Designing a nanobody against a Verrucomicrobiota response regulator

Our target is a response regulator from Verrucomicrobiota, possibly a single domain of the full protein.

Target sequence: MNKRKILVIDDEEGFTRLVKLNLEKTGRFEVKAENDALRCLQTARDFQPDLILLDIVMPGKDGGEVLAELQQDLALKDVPVIFLTATVTLKGVEAQGGFIRDMPFLAKPVDPKTLVRRIEEELEHSGR

Our binder is a nanobody of 118 residues, numbered sequentially along the chain rather than by an antibody scheme.

Starting sequence: QVQLVESGGGLVQPGGSLRLSCVASGFIDESDSINWFRQAPGKEREFVAGVIGIVDKTYYADSVKGRFTVSRDDAKNTVYLQMNSLKPEDTGVYYCKRSNFLTMEYLWGQGTQVTVSS

The two are predicted to dock like this:
């Protein structure tokens, strides 16, 4: 079985549970959810994901800080990341003229077919 | 060099109140998030309360909801933590943290001691 490993980091437990269910239903992914931004680096090290879905707005530590921590880790720095962000947050990013550090992003809510397609595109771009 | 300075800590009896301030030496605007953390001796830092900038929402740990209020005064580069109905378990060093994911700037203050005891 050649399932790709997806880590979803988002403080909203209902959202991560739904993402996990929808992605695993395809039979193509193994998904780990992390709801505590403060633990995400250790969870990523333990899980060794092929791709990370990362929320921007989280209490205590935002997605930008998590991304910075992942990029400092030799084993994790090349793992592709897709930001997941609320429409309000996305409008703020667009108003300031671009993508956060040129990273791909998706607006929440995202339908499962769009999410799968974008994950597969990013895995293909990274050669994973 | 940008710094965050917490103040307003002290010794207070259970049921009392304190107001903490977090003053930034640099500019703070609506894109910044300011979070309060606390650390009791021998324990890890824990999230207490904060304002998350770009969405302009406040968040509270369950242990402090209804008792603590976070607010900001951007003209003074200051974020406040109003702590009411204090309990001995609120004792610890309180830190503010400034975060801005648009500029990738993350900064901790030095902390202020809060002690709740009779």
């Amino acid at each position: 079985m050649n399932k790709r490993k997806i880590l979803v980091i988002d403080d909203e437990e209902g959202f991560t549970r739904l993402v996990k269910l929808n992605l695993e239903k395809t039979g193509r992914f193994e998904v780990k959810a992390e709801n505590d931004a403060l633990r995400c680096l250790q969870t990523a090290r333990d899980f060794q994901p092929d791709l990370i879905l990362l929320d921007i707005v989280m209490p205590g530590k935002d997605g930008g800080e998590v991304l910075a921590e992942l990029q400092q880790d030799l084993a994790l720095k090349d793992v592709p990341v897709i930001f997941l962000t609320a429409t309000v947050t996305l409008k703020g990013v667009e108003a300031q003229g671009g993508f956060i550090r040129d990273m791909p992003f998706l607006a929440k809510p995202v339908d499962p077919k769009t999410l799968v397609r974008r994950i597969e595109e990013e895995l293909e771009h990274s050669g994973r | 060099q940008v710094q965050l300075v917490e103040s307003g800590g002290g010794l207070v009896q259970p049921g009392g109140s304190l107001r903490l301030s977090c003053v930034a030496s640099g500019f703070i605007d609506e894109s910044d998030s300011i979070n309060w953390f606390r650390q009791a001796p021998g324990k890890e830092r824990e999230f207490v309360a904060g304002v998350i900038g770009i969405v302009d929402k406040t968040y509270y740990a369950d242990s402090v909801k209804g008792r603590f209020t976070v607010s900001r005064d951007d003209a003074k580069n200051t974020v406040y933590l109003q702590m009411n109905s204090l309990k001995p378990e609120d004792t610890g060093v309180y830190y503010c943290k400034r975060s801005n994911f648009l500029t990738m700037e993350y900064l901790w203050g030095q902390g202020t001691q809060v002690t709740v005891s009779s």

The site centres on a target loop running from Ile56 to Asp62, with hydrophobic Val57 and Pro59 and an exposed Gly60. A helix carrying Gly64 and Glu65 follows, and nearby lie Val93 and Gln96, on another helix, and Ile100. The nanobody starts with CDR2 and framework residues against the loop, and CDR3 reaching toward the helices.

Every structure and outcome here is a computer prediction, with binding judged from a model's score for the interface and never measured. We compare each variant with the parent sequence, meaning the best design so far.

1. We begin with N35G, I52V, F101Y and Y106L, and predicted affinity falls sharply. In the parent, binder Asn35 rests on target Gly60, and binder Ile52 on target Val57. In CDR3, Phe101 contacts the target's Ile56, Asp62, Gly64 and Ile100, while Tyr106 hydrogen-bonds to its Asp62 and Glu65 backbone. Leucine cannot replace those side-chain bonds, but the variant has no reliable placement, and we cannot single out a cause.

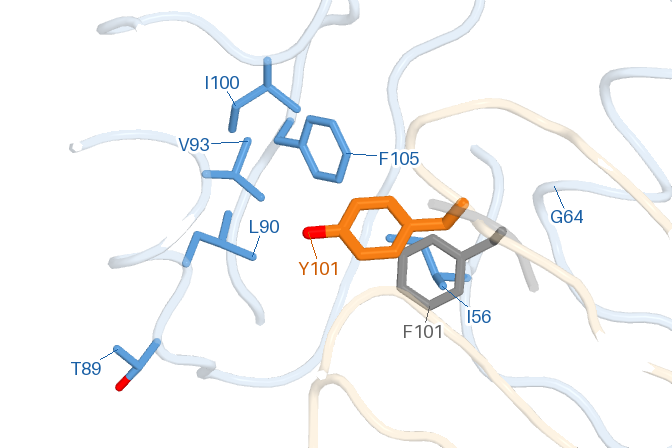
F101Y is shown near target Ile56, Gly64, Val93 and Ile100, with the old side chain gray, the new one orange and target residues blue. These views use one predicted model apiece and draw its polar contacts as dashes; the text follows the consensus of the predictions, so the two can differ.

2. Next comes E30S in CDR1, and the predicted effect is positive. Neither glutamate nor serine keeps steady contact with the target, so contacts do not explain the gain. Shedding a negative charge may help near an acidic site, though that is conjecture. Ser30 enters the parent sequence.

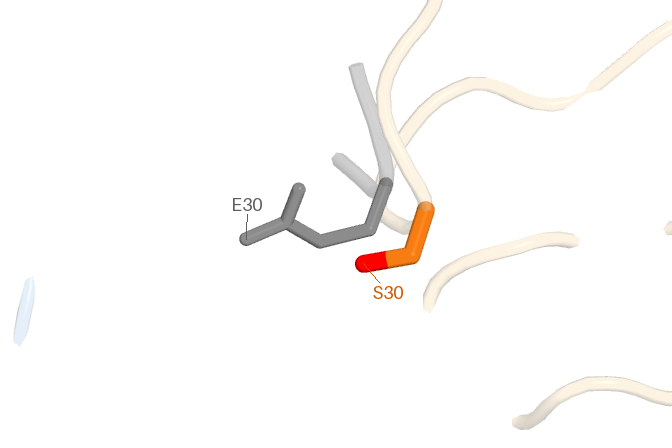
E30S is shown with no target residue close enough to draw.

3. The CDR3 change N100H is inferior by the score. Binder Asn100 only grazes target Asp62, and histidine makes no lasting contact. So little is lost that the reason is unclear; perhaps the ring suits the loop's shape less well. We keep asparagine.

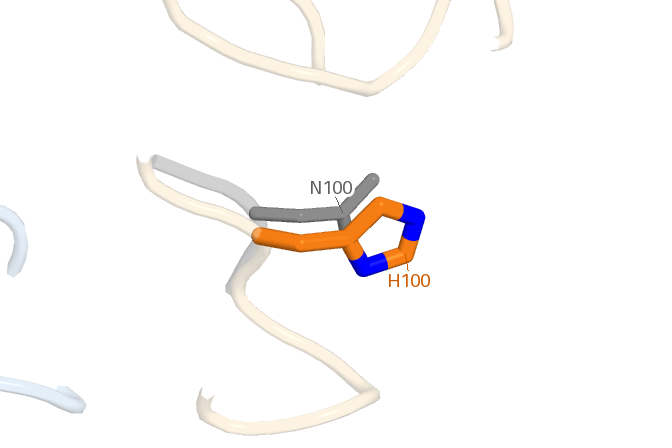
N100H is shown, with no target residue near enough to appear.

4. Together, I54R, Y59L, L102E and Y106L are predicted to weaken binding greatly. In the parent, binder Ile54 lies against target Thr89, binder Tyr59 against target Pro59, and binder Leu102 against the target's Val93 and Gln96. The variant puts charges at hydrophobic contacts and again removes the binder's hydrogen-bonding Tyr106. Any of these could hurt, and the model finds no dependable arrangement to inspect.

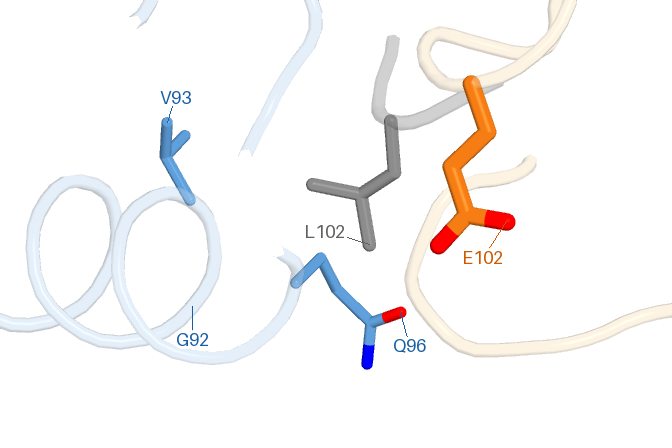
L102E is laid onto the earlier design's pose, beside target Gly92, Val93 and Gln96.

5. With N35F and I54Y, predicted affinity rises. Where binder Asn35 touched only target Gly60, phenylalanine covers Pro59 as well, and a flat ring is a natural partner for proline and bare glycine backbone. Binder Tyr54, meanwhile, loses isoleucine's contact with target Thr89 and finds no steady substitute. Phe35 looks the likelier contributor, but the changes are not tested apart. Both go forward.

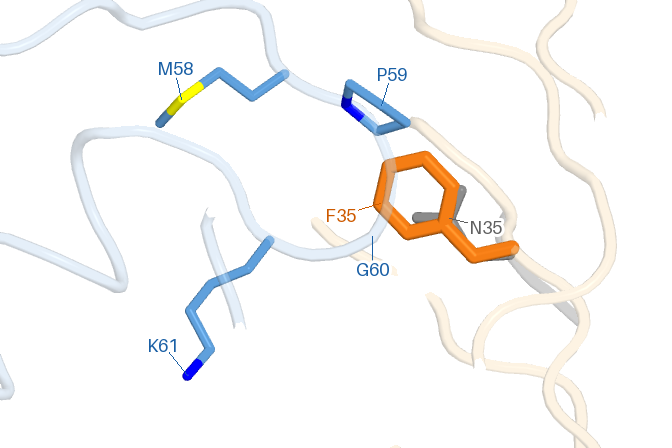
N35F is shown beside target Met58, Pro59, Gly60 and Lys61.

6. Now take S99R in CDR3, whose predicted effect is strongly negative. Binder Ser99 sits lightly against target Asp62 and Glu65, so arginine might seem a good way to gain a salt bridge. Yet no convincing complex emerges. A plausible reading is that the space is too tight for a long side chain, however suitable its charge. Serine stays.

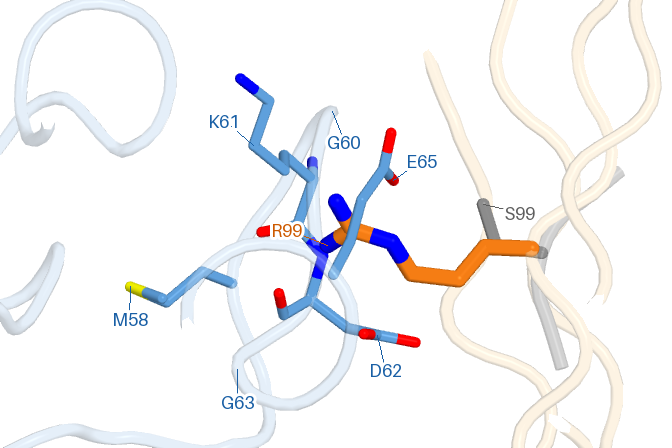
S99R is laid onto the earlier design's pose, near target Gly60, Asp62 and Glu65.

7. The combination F35N, G53Y, L102E and M104F is predicted to weaken binding. Binder Asn35 hydrogen-bonds to the target's Gly60 backbone but gives up Pro59. On the binder's other loops, Tyr53 stays out of steady contact, Glu102 loses leucine's hold on target Val93, and Phe104 newly reaches the target's Gly64, Leu67 and Phe83. The nanobody also shifts, separating its Phe47 from target Pro59 and its Phe101 from target Asp62 and Gly64. The new contacts apparently fail to repay those losses.

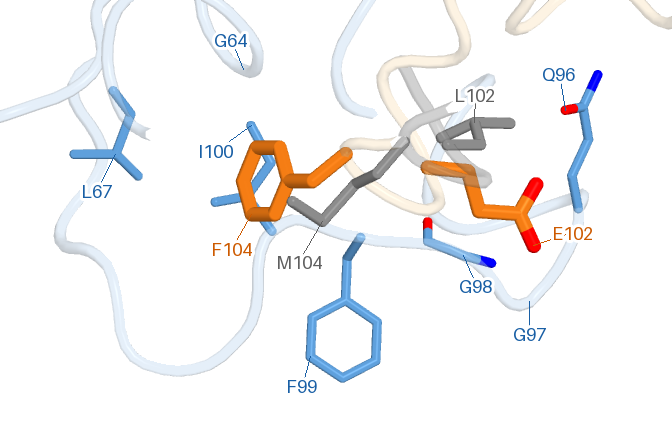
M104F and L102E are shown with target Gly64, Leu67, Gln96, Phe99 and Ile100.

8. The pair F35L and L102P is far inferior by the score. Binder Leu35 keeps target Gly60 but loses Pro59. Binder Pro102 touches the target's Gly92 and Val93 and makes a backbone hydrogen bond to its Arg101. Other contacts appear too, including a hydrogen bond from binder Ser99 to target Asp62, so the contacts alone do not explain so large a drop. The missing ring or a proline constraint on CDR3 may be responsible.

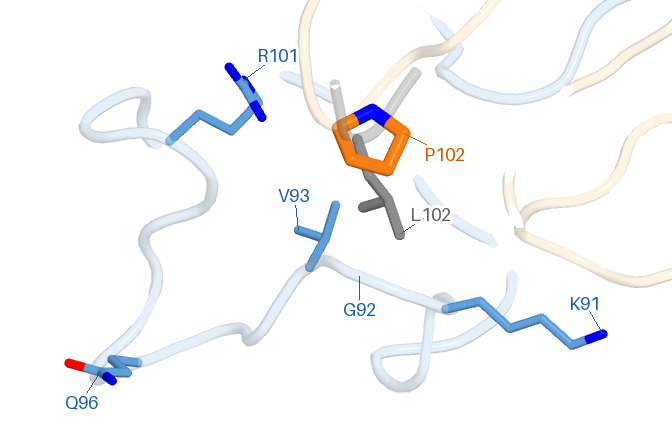
L102P is shown near target Gly92, Val93, Gln96 and Arg101.

9. Here we make only Y106F, and predicted affinity falls steeply. Binder Tyr106 lies against target Asp62 and Glu65, hydrogen-bonding to the former and to the latter's backbone. Phenylalanine keeps the ring and removes just the hydroxyl, yet the model can no longer place the nanobody with confidence. We infer that this hydroxyl anchors the interface, which may also help explain the earlier variants containing Y106L.

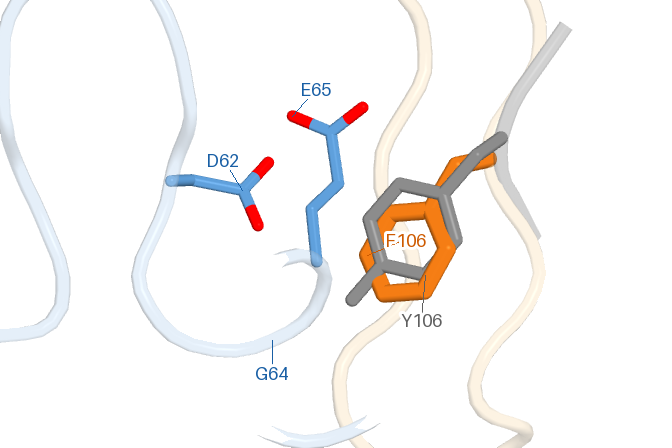
Y106F is shown beside target Asp62, Gly64 and Glu65.

10. The changes I52T, V55T, S99G and L102I are predicted to strengthen binding. Binder Thr52 retains target Val57 while releasing Met58, and binder Thr55 just brushes that same valine. Binder Gly99 remains at the edge of target Asp62, and binder Ile102 meets both Val93 and Gln96 on the target, where this parent's leucine meets only Val93.

Elsewhere, binder Tyr54 gains a hydrogen bond to target Gln96, binder Lys57 forms a salt bridge with target Glu12, and binder Phe101 trades target Gly64 for Thr89. Smaller side chains may let the loops settle better, though no single change can take the credit. This variant becomes the parent sequence.

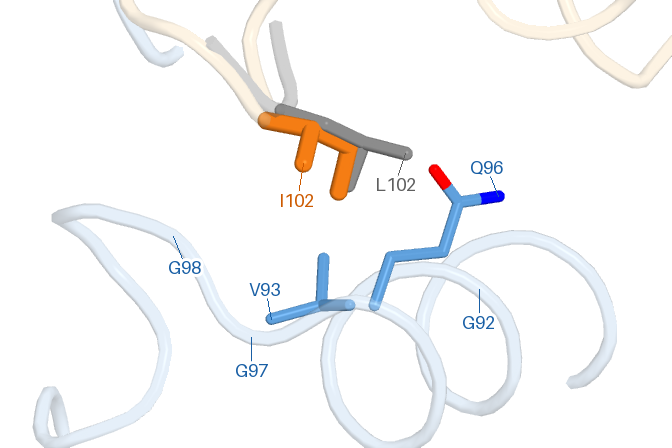
L102I is shown beside target Gly92, Val93 and Gln96.

11. For Y59L, G99D, F101L and Y106I, the predicted effect is heavily negative. The binder loses the Tyr59 ring from target Pro59, the Phe101 ring from among the target's Ile56, Val93 and Ile100, and the Tyr106 hydroxyl. Its new Asp99 would also bring negative charge close to target Asp62. No credible complex is found, and losing the hydroxyl could be enough to account for that.

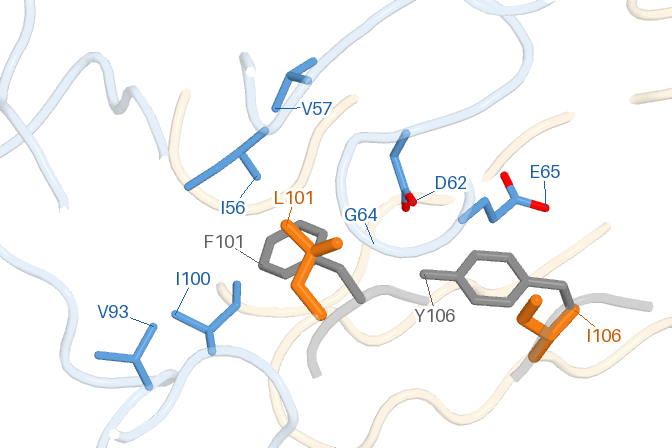
F101L and Y106I are shown with target Ile56, Asp62, Glu65, Val93 and Ile100.

12. Under Y59N and I102V, predicted affinity falls. Both smaller residues keep their partners, binder Asn59 with target Pro59 and binder Val102 with the target's Val93 and Gln96. However, the salt bridge from binder Lys57 to target Glu12 disappears, as does the contact between binder Phe101 and target Ile100. The larger side chains may help hold their neighbours in place, and we retain both.

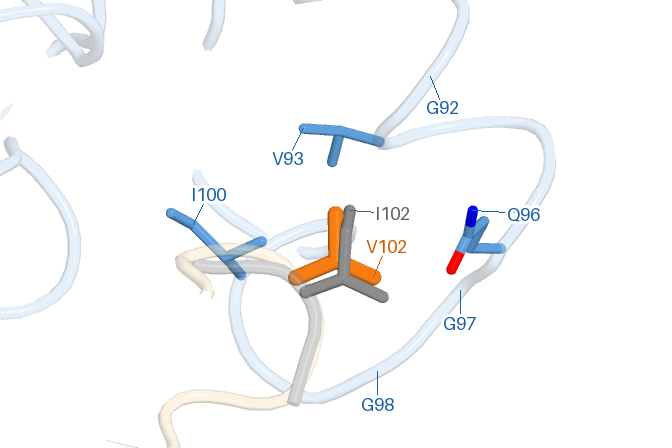
I102V is shown near target Val93, Gln96 and Ile100.

13. We turn to F35L with T55P, which scores as markedly inferior. Binder Phe35 had covered target Pro59 and Gly60, while binder Thr55 only skimmed target Val57; the variant has no trustworthy placement. Leucine at 35 again accompanies a large drop, consistent with a preference for the ring. Each time it arrives with a proline, however, which could itself distort a binder loop.

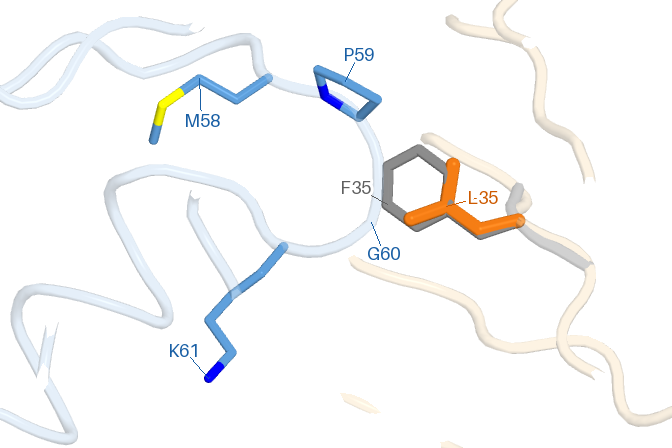
F35L is laid onto the earlier design's pose, beside target Pro59 and Gly60.

14. The set S31M, K97G, N100S and F101P is predicted to weaken binding severely. Binder Ser31 and Asn100 have only glancing contacts, with target Gln96 and Asp62 respectively. Binder Lys97, though, hydrogen-bonds to the target's Gly60 backbone and pairs with its Glu65, and binder Phe101 supplies broad hydrophobic packing. Removing those side chains probably explains why the model cannot settle on a complex, but their effects are not separated.

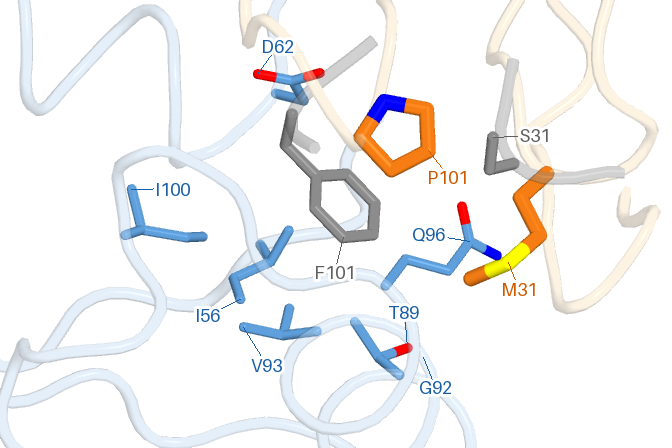
F101P and S31M are laid onto the earlier design's pose, near target Ile56, Asp62, Val93, Gln96 and Ile100.

15. With Y54L in CDR2, predicted affinity is essentially unchanged. Leucine preserves the contact with target Gly92 but cannot hydrogen-bond to target Gln96. Binder Phe101 meanwhile leaves target Thr89 and picks up Gly64 and Phe83. That bond to glutamine therefore seems dispensable, or offset by the repacking. The parent keeps Tyr54.

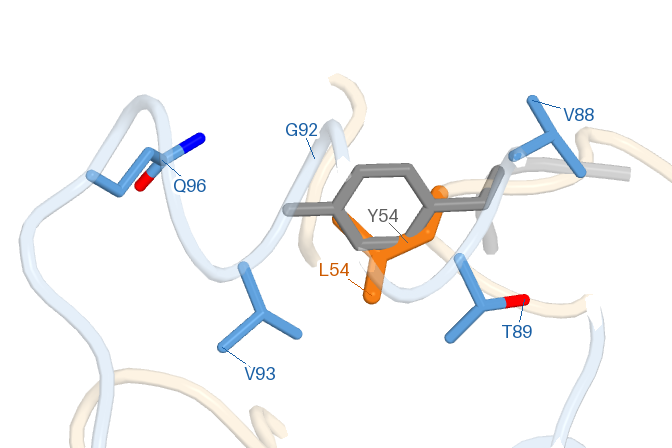
Y54L is shown near target Thr89, Gly92 and Gln96.

The best design overall is variant 10, carrying E30S, N35F, I52T, I54Y, V55T, S99G and L102I. It is far superior to the start by the score, and its interface is confidently predicted.

Final sequence: QVQLVESGGGLVQPGGSLRLSCVASGFIDSSDSIFWFRQAPGKEREFVAGVTGYTDKTYYADSVKGRFTVSRDDAKNTVYLQMNSLKPEDTGVYYCKRGNFITMEYLWGQGTQVTVSS

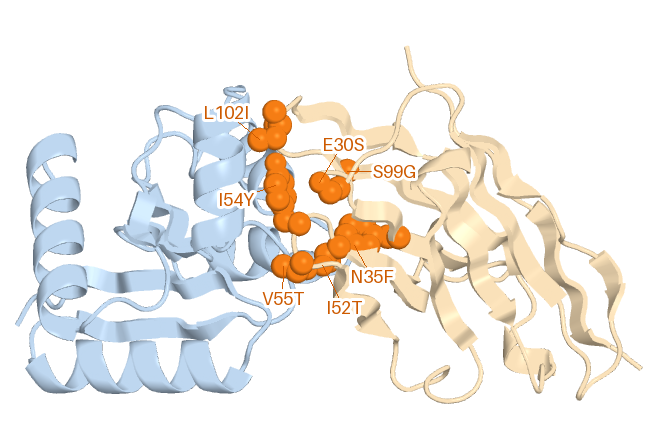
The whole final complex is shown with the target pale blue, the binder pale orange and side chains that differ from the start as orange spheres.

So what does this target want? Around its Pro59 and Gly60, the predictions favor aromatic cover from binder Phe35, Phe37, Phe47 and Tyr59, although the framework pair is never varied. At its acidic Asp62 and Glu65, they favor specific polar partners: binder Tyr106, whose hydroxyl has the clearest support, and Lys97. Across its Ile56, Val93 and Ile100, they favor the hydrophobic pair of binder Phe101 and Ile102, on evidence from combined changes. The binder's Thr52 rests on target Val57, and its Lys57 pairs with target Glu12.

On the binder, the predictions also favor a small residue at 99, serine over glutamate at 30 and asparagine over histidine at 100, while 54 accepts tyrosine or leucine. They argue against losing the hydroxyl at 106 or putting arginine at 99. More tentatively, they argue against glutamate at 102, leucine at 35, and new prolines in the contacting loops.